# Fitting a nanobody to the polar loops of a chitin monooxygenase

A surface made largely of polar loops poses a chemical problem: its amides and charged groups are comfortable in water, and a binder must compensate each one it buries. This site on the lytic chitin monooxygenase of *Enterococcus faecalis* is such a surface, with hydrophobic side chains scattered among lysines and carboxylates. All structures and binding effects described here were computed, and none was measured.

Target sequence: HGYVASPGSRAFFGSSAGGNLNTNVGRAQWEPQSIEAPKNTFITGKLASAGVSGFEPLDEQTATRWHKTNITTGPLDITWNLTAQHRTASWDYYITKNGWNPNQPLDIKNFDKIASIDGKQEVPNKVVKQTINIPTDRKGYHVIYAVWGIGDTVNAFYQAIDVNIQ

Starting nanobody: EVQLVESGGGVVQPGRSLRLSCAASGFTISDYRMHWVRQAPGKGLEWIGNIDVLENTAYNPSLKSLVTISRDDSTNTLYLQMNSLRAEDTAIYYCARGPWGYYDPSDLFAGFDSWGKGTLVTVSS

Co-folded model of the target and the binder:
């Protein structure tokens, strides 16, 4: 179990620990760490919730619905807070393609994979810090999709991250 | 109408390889996460693995080196390659489509919204 705390994920910003910057977020207000589903759960229109019941409000997708963290291109530091640590297969990161429509459901086919970090079947610390590279051709509203793949189960944890790239 | 039809089952000798097919109709297979599942005589369902819309695969750790899942989008067909077959691989093999709606992932199989009828594989000398 875990969530991306920095830049804060869509789910994390729905919780009190995330400052309640996103409202009406269903189960994410109590448990932003609990978006757990089988690996490769890429349901069109349900990426933010991973299709998990109780997280449905996260899947609303418009240009204005979600709080966005201002970032720049190039190196970006990602922080996960893990409420339960697990043996880790991989950390995978995707970002929306240029020309994506922020007013249409999220579809993994409209993302580029930008990082894959081998977890080496190791159990990470409760706070995980990683650096990824944001492509220099991205500007404006984008979604970063972070996936924590578990090494000894079929599951992963899913986090959508709304950013404004300056 | 969504339909899944498995084929390629039969009697095979231990140590041999076998490829199963799952022909899909009523939907585009590359738009869904697709699964292989098996059920040995008198046993519960065992998840074998899946392939996602980006063609990434994941496998049951106990079977990882023995199986390969692929698909052919031009024929709308899912495949399961099985190698080094053993008597314990005797089972009915199903293909299944992953969920389109919201679901409770604590029951892996409850989220699968379409299933084939299965194809029997018997590994016997």
């Amino acid at each position: 179990h875990g969530y991306v705390a920095s830049p804060g994920s869509r789910a994390f910003f729905g919780s009190s620990a995330g400052g309640n910057l996103n409202t009406n977020v269903g189960r994410a207000q109590w448990e932003p760490q609990s978006i757990e589903a089988p690996k490769n759960t890429f349901i069109t229109g349900k990426l933010a919730s991973a299709g998990v019941s109780g997280f449905e409000p996260l899947d609303e997708q418009t240009a204005t619905r979600w709080h966005k963290t201002n970032i720049t291109t190039g190196p970006l530091d990602i922080t996960w807070n893990l409420t339960a640590q697990h043996r880790t297969a991989s950390w995978d990161y995707y970002i929306t393609k240029n020309g994506w429509n922020p007013n249409q459901p999220l579809d993994i086919k409209n993302f580029d994979k930008i990082a894959s970090i081998d977890g080496k079947q190791e159990v990470p610390n409760k706070v995980v810090k990683q650096t990824i590279n944001i492509p220099t051709d991205r500007k404006g509203y984008h979604v970063i999709y972070a996936v924590w793949g578990i090494g000894d189960t079929v599951n992963a944890f899913y986090q959508a991250i709304d950013v404004n790239i300056q | 109408e969504v339909q899944l039809v498995e084929s390629g089952g039969g009697v095979v000798q231990p140590g041999r390889s076998l490829r199963l097919s799952c022909a899909a109709s009523g939907f585009t297979i590359s738009d869904y996460r697709m699964h292989w599942v098996r059920q040995a005589p008198g046993k519960g369902l065992e998840w074998i693995g899946n392939i996602d819309v980006l063609e990434n695969t994941a496998y049951n750790p106990s079977l990882k080196s023995l199986v390969t899942i692929s698909r052919d989008d031009s024929t709308n067909t899912l495949y399961l390659q099985m190698n080094s077959l053993r008597a314990e691989d005797t089972a009915i093999y199903y293909c299944a489509r992953g969920p389109w709606g919201y679901y409770d992932p604590s029951d892996l199989f409850a989220g699968f919204d379409s299933w084939g009828k299965g194809t029997l594989v018997t590994v016997s000398s």

Numbering runs sequentially along each chain, with no antibody scheme. Each variant was made from, and compared with, the best design so far, called the incumbent.

## Light contacts across the binding loops

The first variant changed N to D at position 56 in CDR2, where the asparagine grazed target N40 and Y94. The predicted effect was negative. The variant could not be placed reliably on the target, so its contacts offered no explanation.

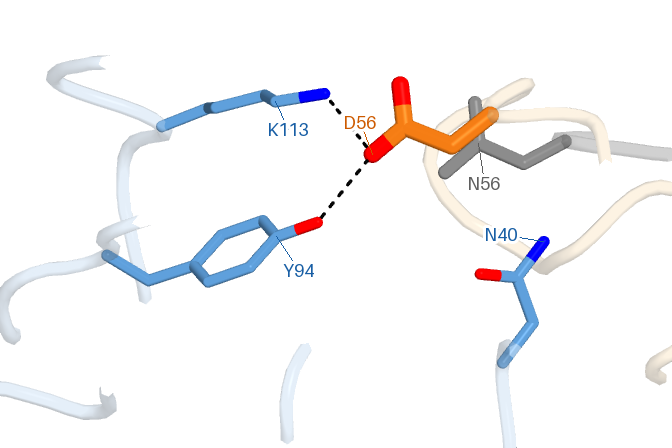
N to D at position 56, with the old side chain in gray, the new one in orange and target N40, Y94 and K113 in blue. In every panel, a dashed line is a polar contact in that particular model; the text goes by what most predictions agree on, which may be fewer bonds.

In CDR3, P to R at position 99 replaced a proline that lightly touched target I43. Computed binding went down, and the binding geometry was uncertain. Proline restricts the backbone, so it may have helped shape the loop.

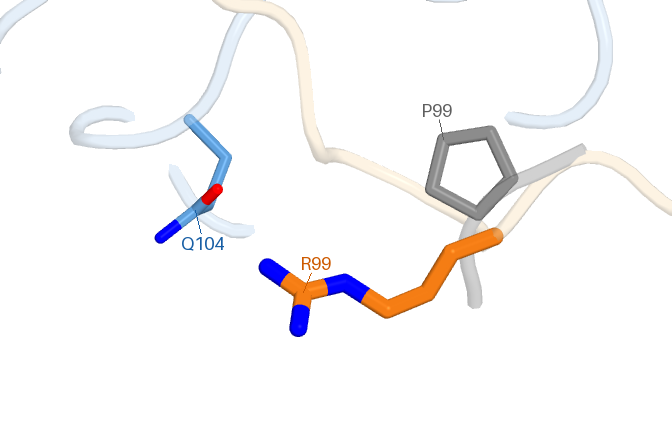
P to R at position 99 beside target Q104, with the old binder laid onto the new pose.

The next variant paired S to D at position 30 in CDR1 with G to Q at position 98 in CDR3. The serine brushed target K109, while the glycine had no consistent partner. The pair was predicted to bind worse and gave no dependable model. The loop may have needed glycine's flexibility, but neither substitution was tested alone.

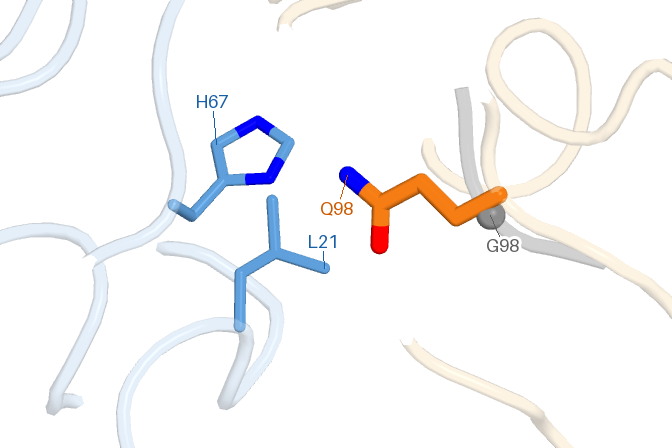
G to Q at position 98 with target L21 and H67, the old binder overlaid on the new pose.

D to H at position 104 removed a CDR3 carboxylate at the edge of target S53. This was predicted to be harmful, leaving the starting design as the incumbent. No trustworthy pose emerged to show why.

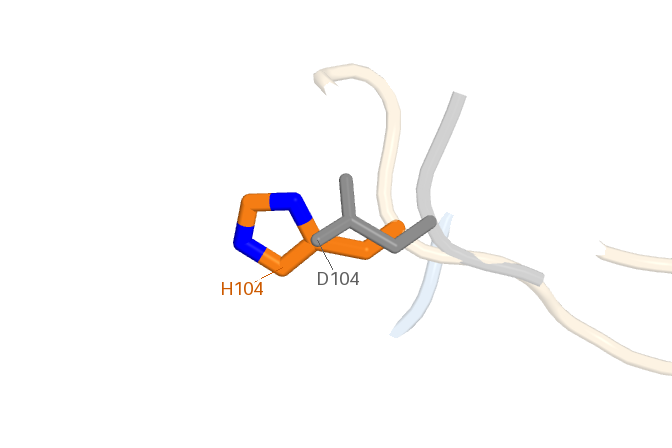
D to H at position 104, with no target residue close enough to be drawn.

Three substitutions then came together: S to D at position 30, N to D at position 56 and W to Q at position 100. The serine had skimmed target K109, the asparagine had skimmed target N40 and Y94, and the tryptophan's backbone had hydrogen-bonded to target K46. The combination was predicted to bind better and became the incumbent, carrying all three forward.

Binder Q100 kept the backbone bond, while D30 and D56 lightly touched target K109 and N40, respectively. These contacts did not explain the gain. Since N to D at position 56 had been unfavorable alone, the other substitutions apparently offset or altered its effect.

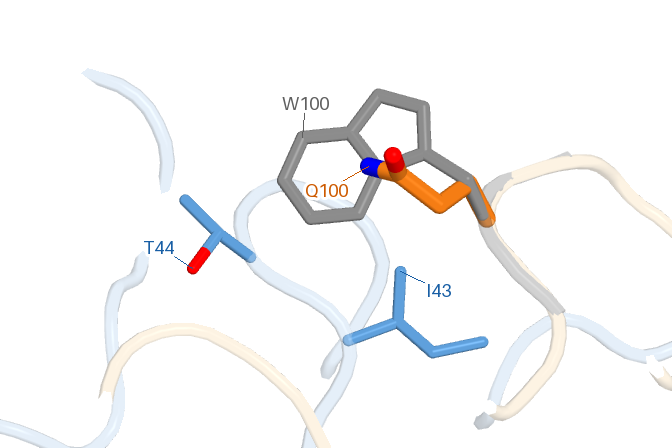
W to Q at position 100, near target I43 and T44.

## The CDR3 tyrosines and the CDR1–CDR2 face

D to H at position 30 was combined with Y to H at position 102. The aspartate only grazed target K109; the tyrosine lay against target K46, G51 and E56 and hydrogen-bonded to D59. Computed binding fell sharply, with no reliable placement. Histidine was probably too short to reproduce the tyrosine's contacts, although position 30 may have contributed.

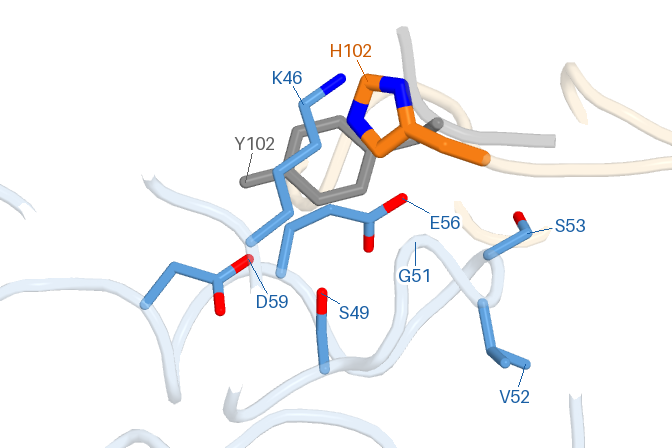
Y to H at position 102, among target K46, G51, E56 and D59.

Another variant combined R to S at position 33, D to L at position 52 and A to S at position 58. The arginine hydrogen-bonded to target T41 and the K39 backbone, the aspartate rested against target N40, and the alanine brushed target K39 and N40. The set was predicted to be harmless but no real help, so the incumbent stayed.

Binder S33 made only faint contacts, but L52 reached target F42 and S58 hydrogen-bonded to target N40. Elsewhere, binder N50 bonded to the target's K39 backbone, and D56 engaged target Y94 and K113. These gains may have balanced the arginine's lost bonds.

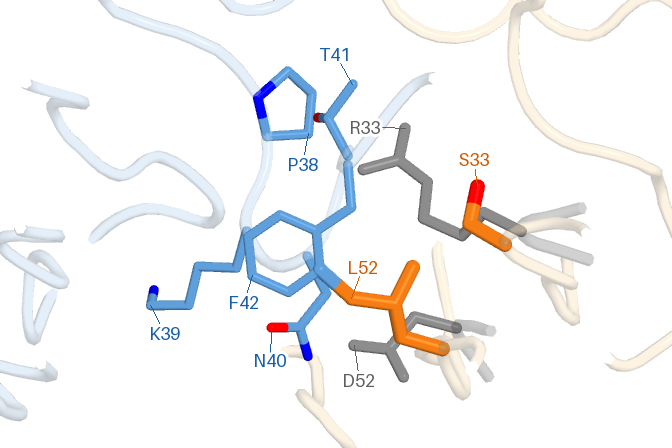
R to S at position 33 and D to L at position 52, facing target P38 through F42.

L to Y at position 54 replaced a CDR2 leucine nestled against target I108. The substitution was predicted to destabilize the complex severely. No credible pose resulted, but a longer, rigid ring plausibly did not fit where leucine had.

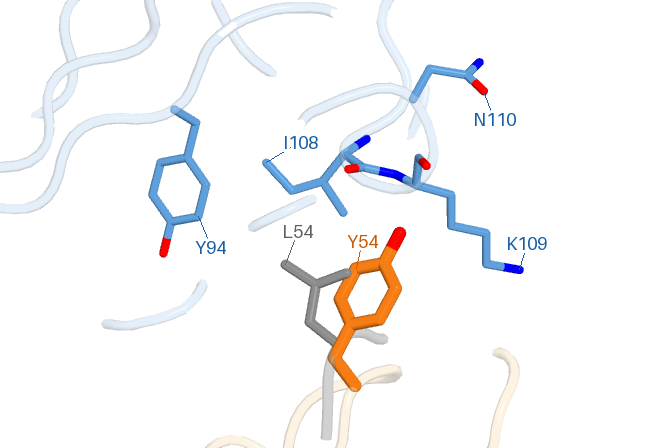
L to Y at position 54, beside target Y94, I108, K109 and N110.

Next came T to N at position 57, Q to L at position 100 and Y to K at position 102. The threonine grazed target N40, the glutamine's backbone bonded to target K46, and the tyrosine spanned target K46, G51, E56 and D59. The predicted effect was strongly negative, and the binder's position was unresolved. Losing the ring was a likely cause, though the three changes could not be separated.

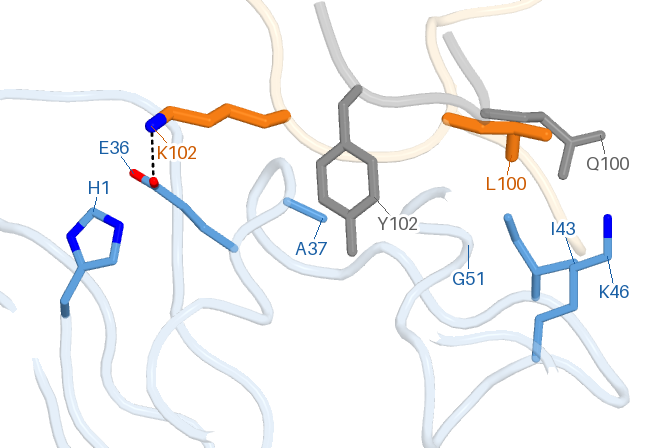
Y to K at position 102 and Q to L at position 100 with target residues including I43, K46 and G51, the old binder overlaid on the new pose.

G to Q at position 101 accompanied Y to L at position 103. The glycine lightly touched target I43, K46 and G51, while the tyrosine lay against target G51 and paired backbone to backbone with G51 and S53. This variant was predicted to bind far worse and lacked a convincing pose. Either substitution could have distorted the loop and broken that pairing.

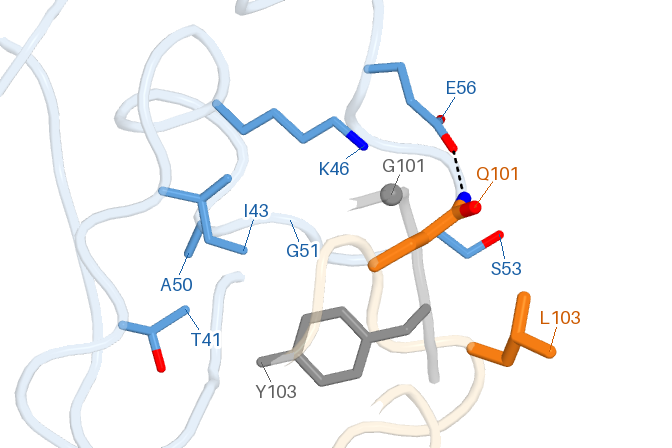
Y to L at position 103 and G to Q at position 101, near target T41, I43, K46, G51 and S53.

Y to D at position 102 changed only the tyrosine that met target K46, G51, E56 and D59. Computed binding dropped steeply, and no dependable geometry remained. Aspartate probably gave up the ring's packing while bringing negative charge toward two target carboxylates.

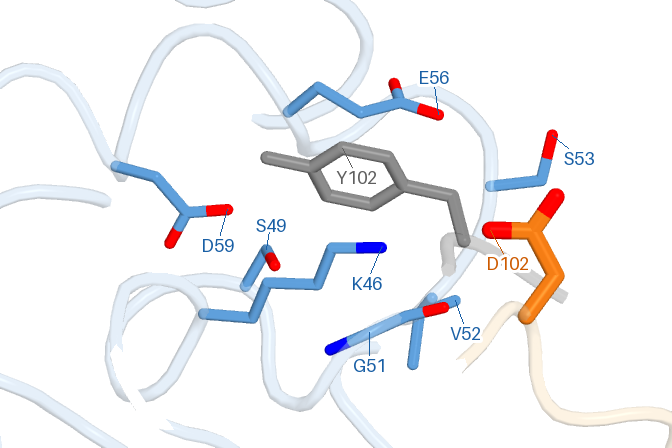
Y to D at position 102, among target K46, G51, E56 and D59.

G to E at position 101 and Y to H at position 103 replaced the glycine beside target I43, K46 and G51 and the tyrosine paired with target G51 and S53. Together they were predicted to be very harmful, with no secure placement. As with the earlier pair here, crowding at 101 or loss of the tyrosine could have been responsible.

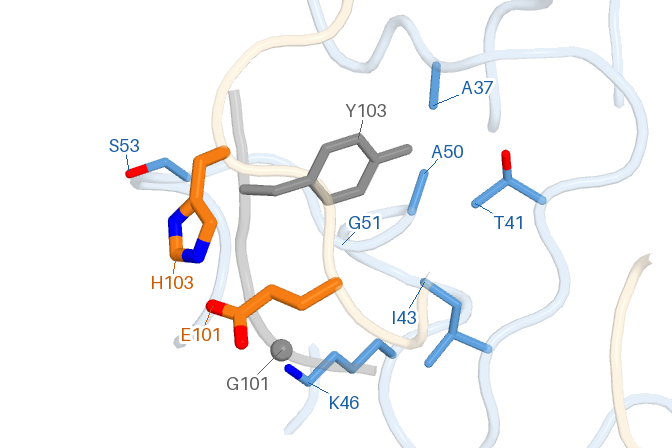
Y to H at position 103 and G to E at position 101, near target T41, I43, K46, G51 and S53.

## Around target N40 and F42

In CDR2, D to S at position 52 was paired with V to Q at position 53. The aspartate rested against target N40 and the valine against target K109. The pair was predicted to stabilize the complex greatly, and this variant became the incumbent.

Binder S52 contacted target N40 and F42, while Q53 hydrogen-bonded to the F42 backbone and lay along target I108 and K109. Binder N50 gained bonds to target N40 and the K39 backbone, and L54 reached target Y94. A small neutral residue may have let the loop settle as glutamine supplied a backbone partner, but neither could be credited alone.

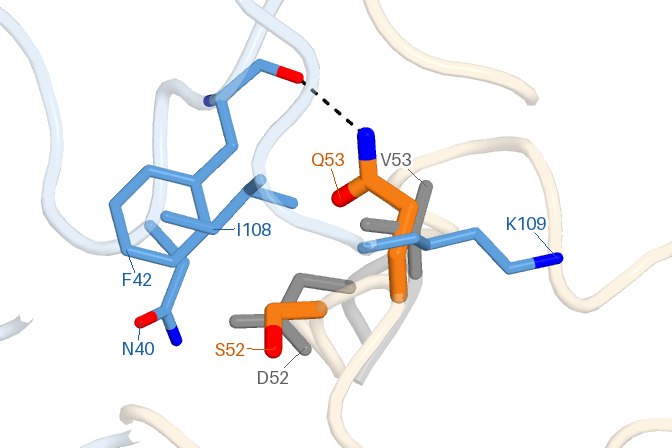
V to Q at position 53 and D to S at position 52, with target N40, F42, I108 and K109.

R to N at position 33 replaced an arginine that now leaned on target N40 and T41 and hydrogen-bonded to T41. Computed binding went up, and the substitution was kept. The asparagine sat against target N40 and bonded to its backbone, although binder L54 lost contact with target K109. A compact amide may have suited this loop better than a long, charged chain.

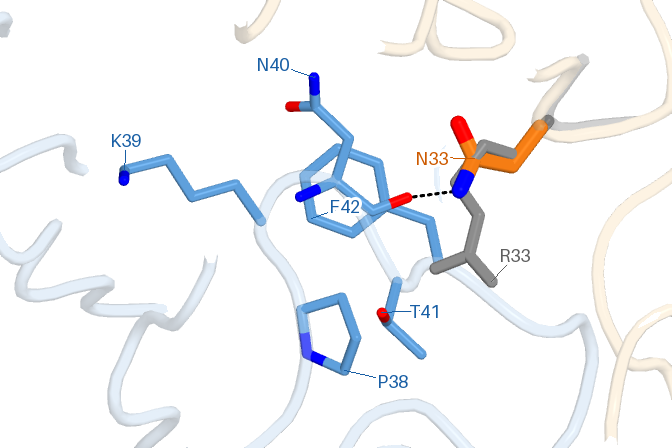
R to N at position 33, facing target P38 through F42.

## The whole interface

That last variant was the best overall, predicted to bind far better than the start. It carried the substituted residues D30, N33, S52, Q53, D56 and Q100.

Final nanobody: EVQLVESGGGVVQPGRSLRLSCAASGFTIDDYNMHWVRQAPGKGLEWIGNISQLEDTAYNPSLKSLVTISRDDSTNTLYLQMNSLRAEDTAIYYCARGPQGYYDPSDLFAGFDSWGKGTLVTVSS

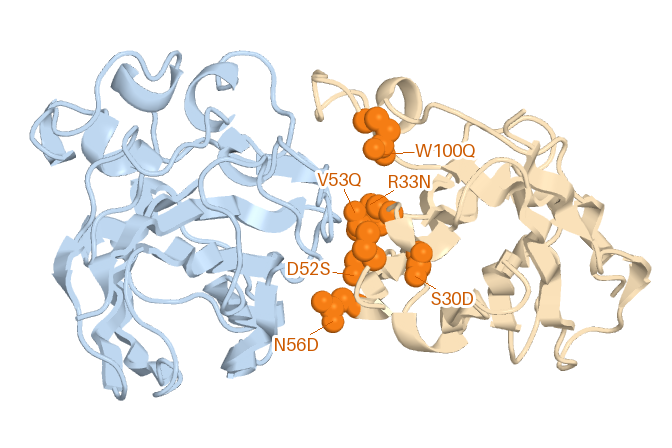
The final complex, with the target pale blue, the binder pale orange and side chains that differ from the start as orange spheres.

The predictions favored neutral polar side chains at binder positions 33, 50, 52 and 53, facing target K39 through F42 and together bonding repeatedly to that backbone. They also favored leucine over tyrosine at 54, against target Y94 and I108. In the best model, binder D30 and D31 formed salt bridges with target K109, and D56 with target K113, although that last carboxylate was no help alone.

In CDR3, the predictions favored tyrosine at 102, reaching target D59, and the G101–Y103 stretch that paired with the target backbone at G51 and S53. Position 100 bonded through its own backbone and did not need tryptophan. The changes to avoid were replacing binder Y102, altering G101 and Y103 together, putting an aromatic ring at 54 and, less severely, introducing arginine at 99 or histidine at 104.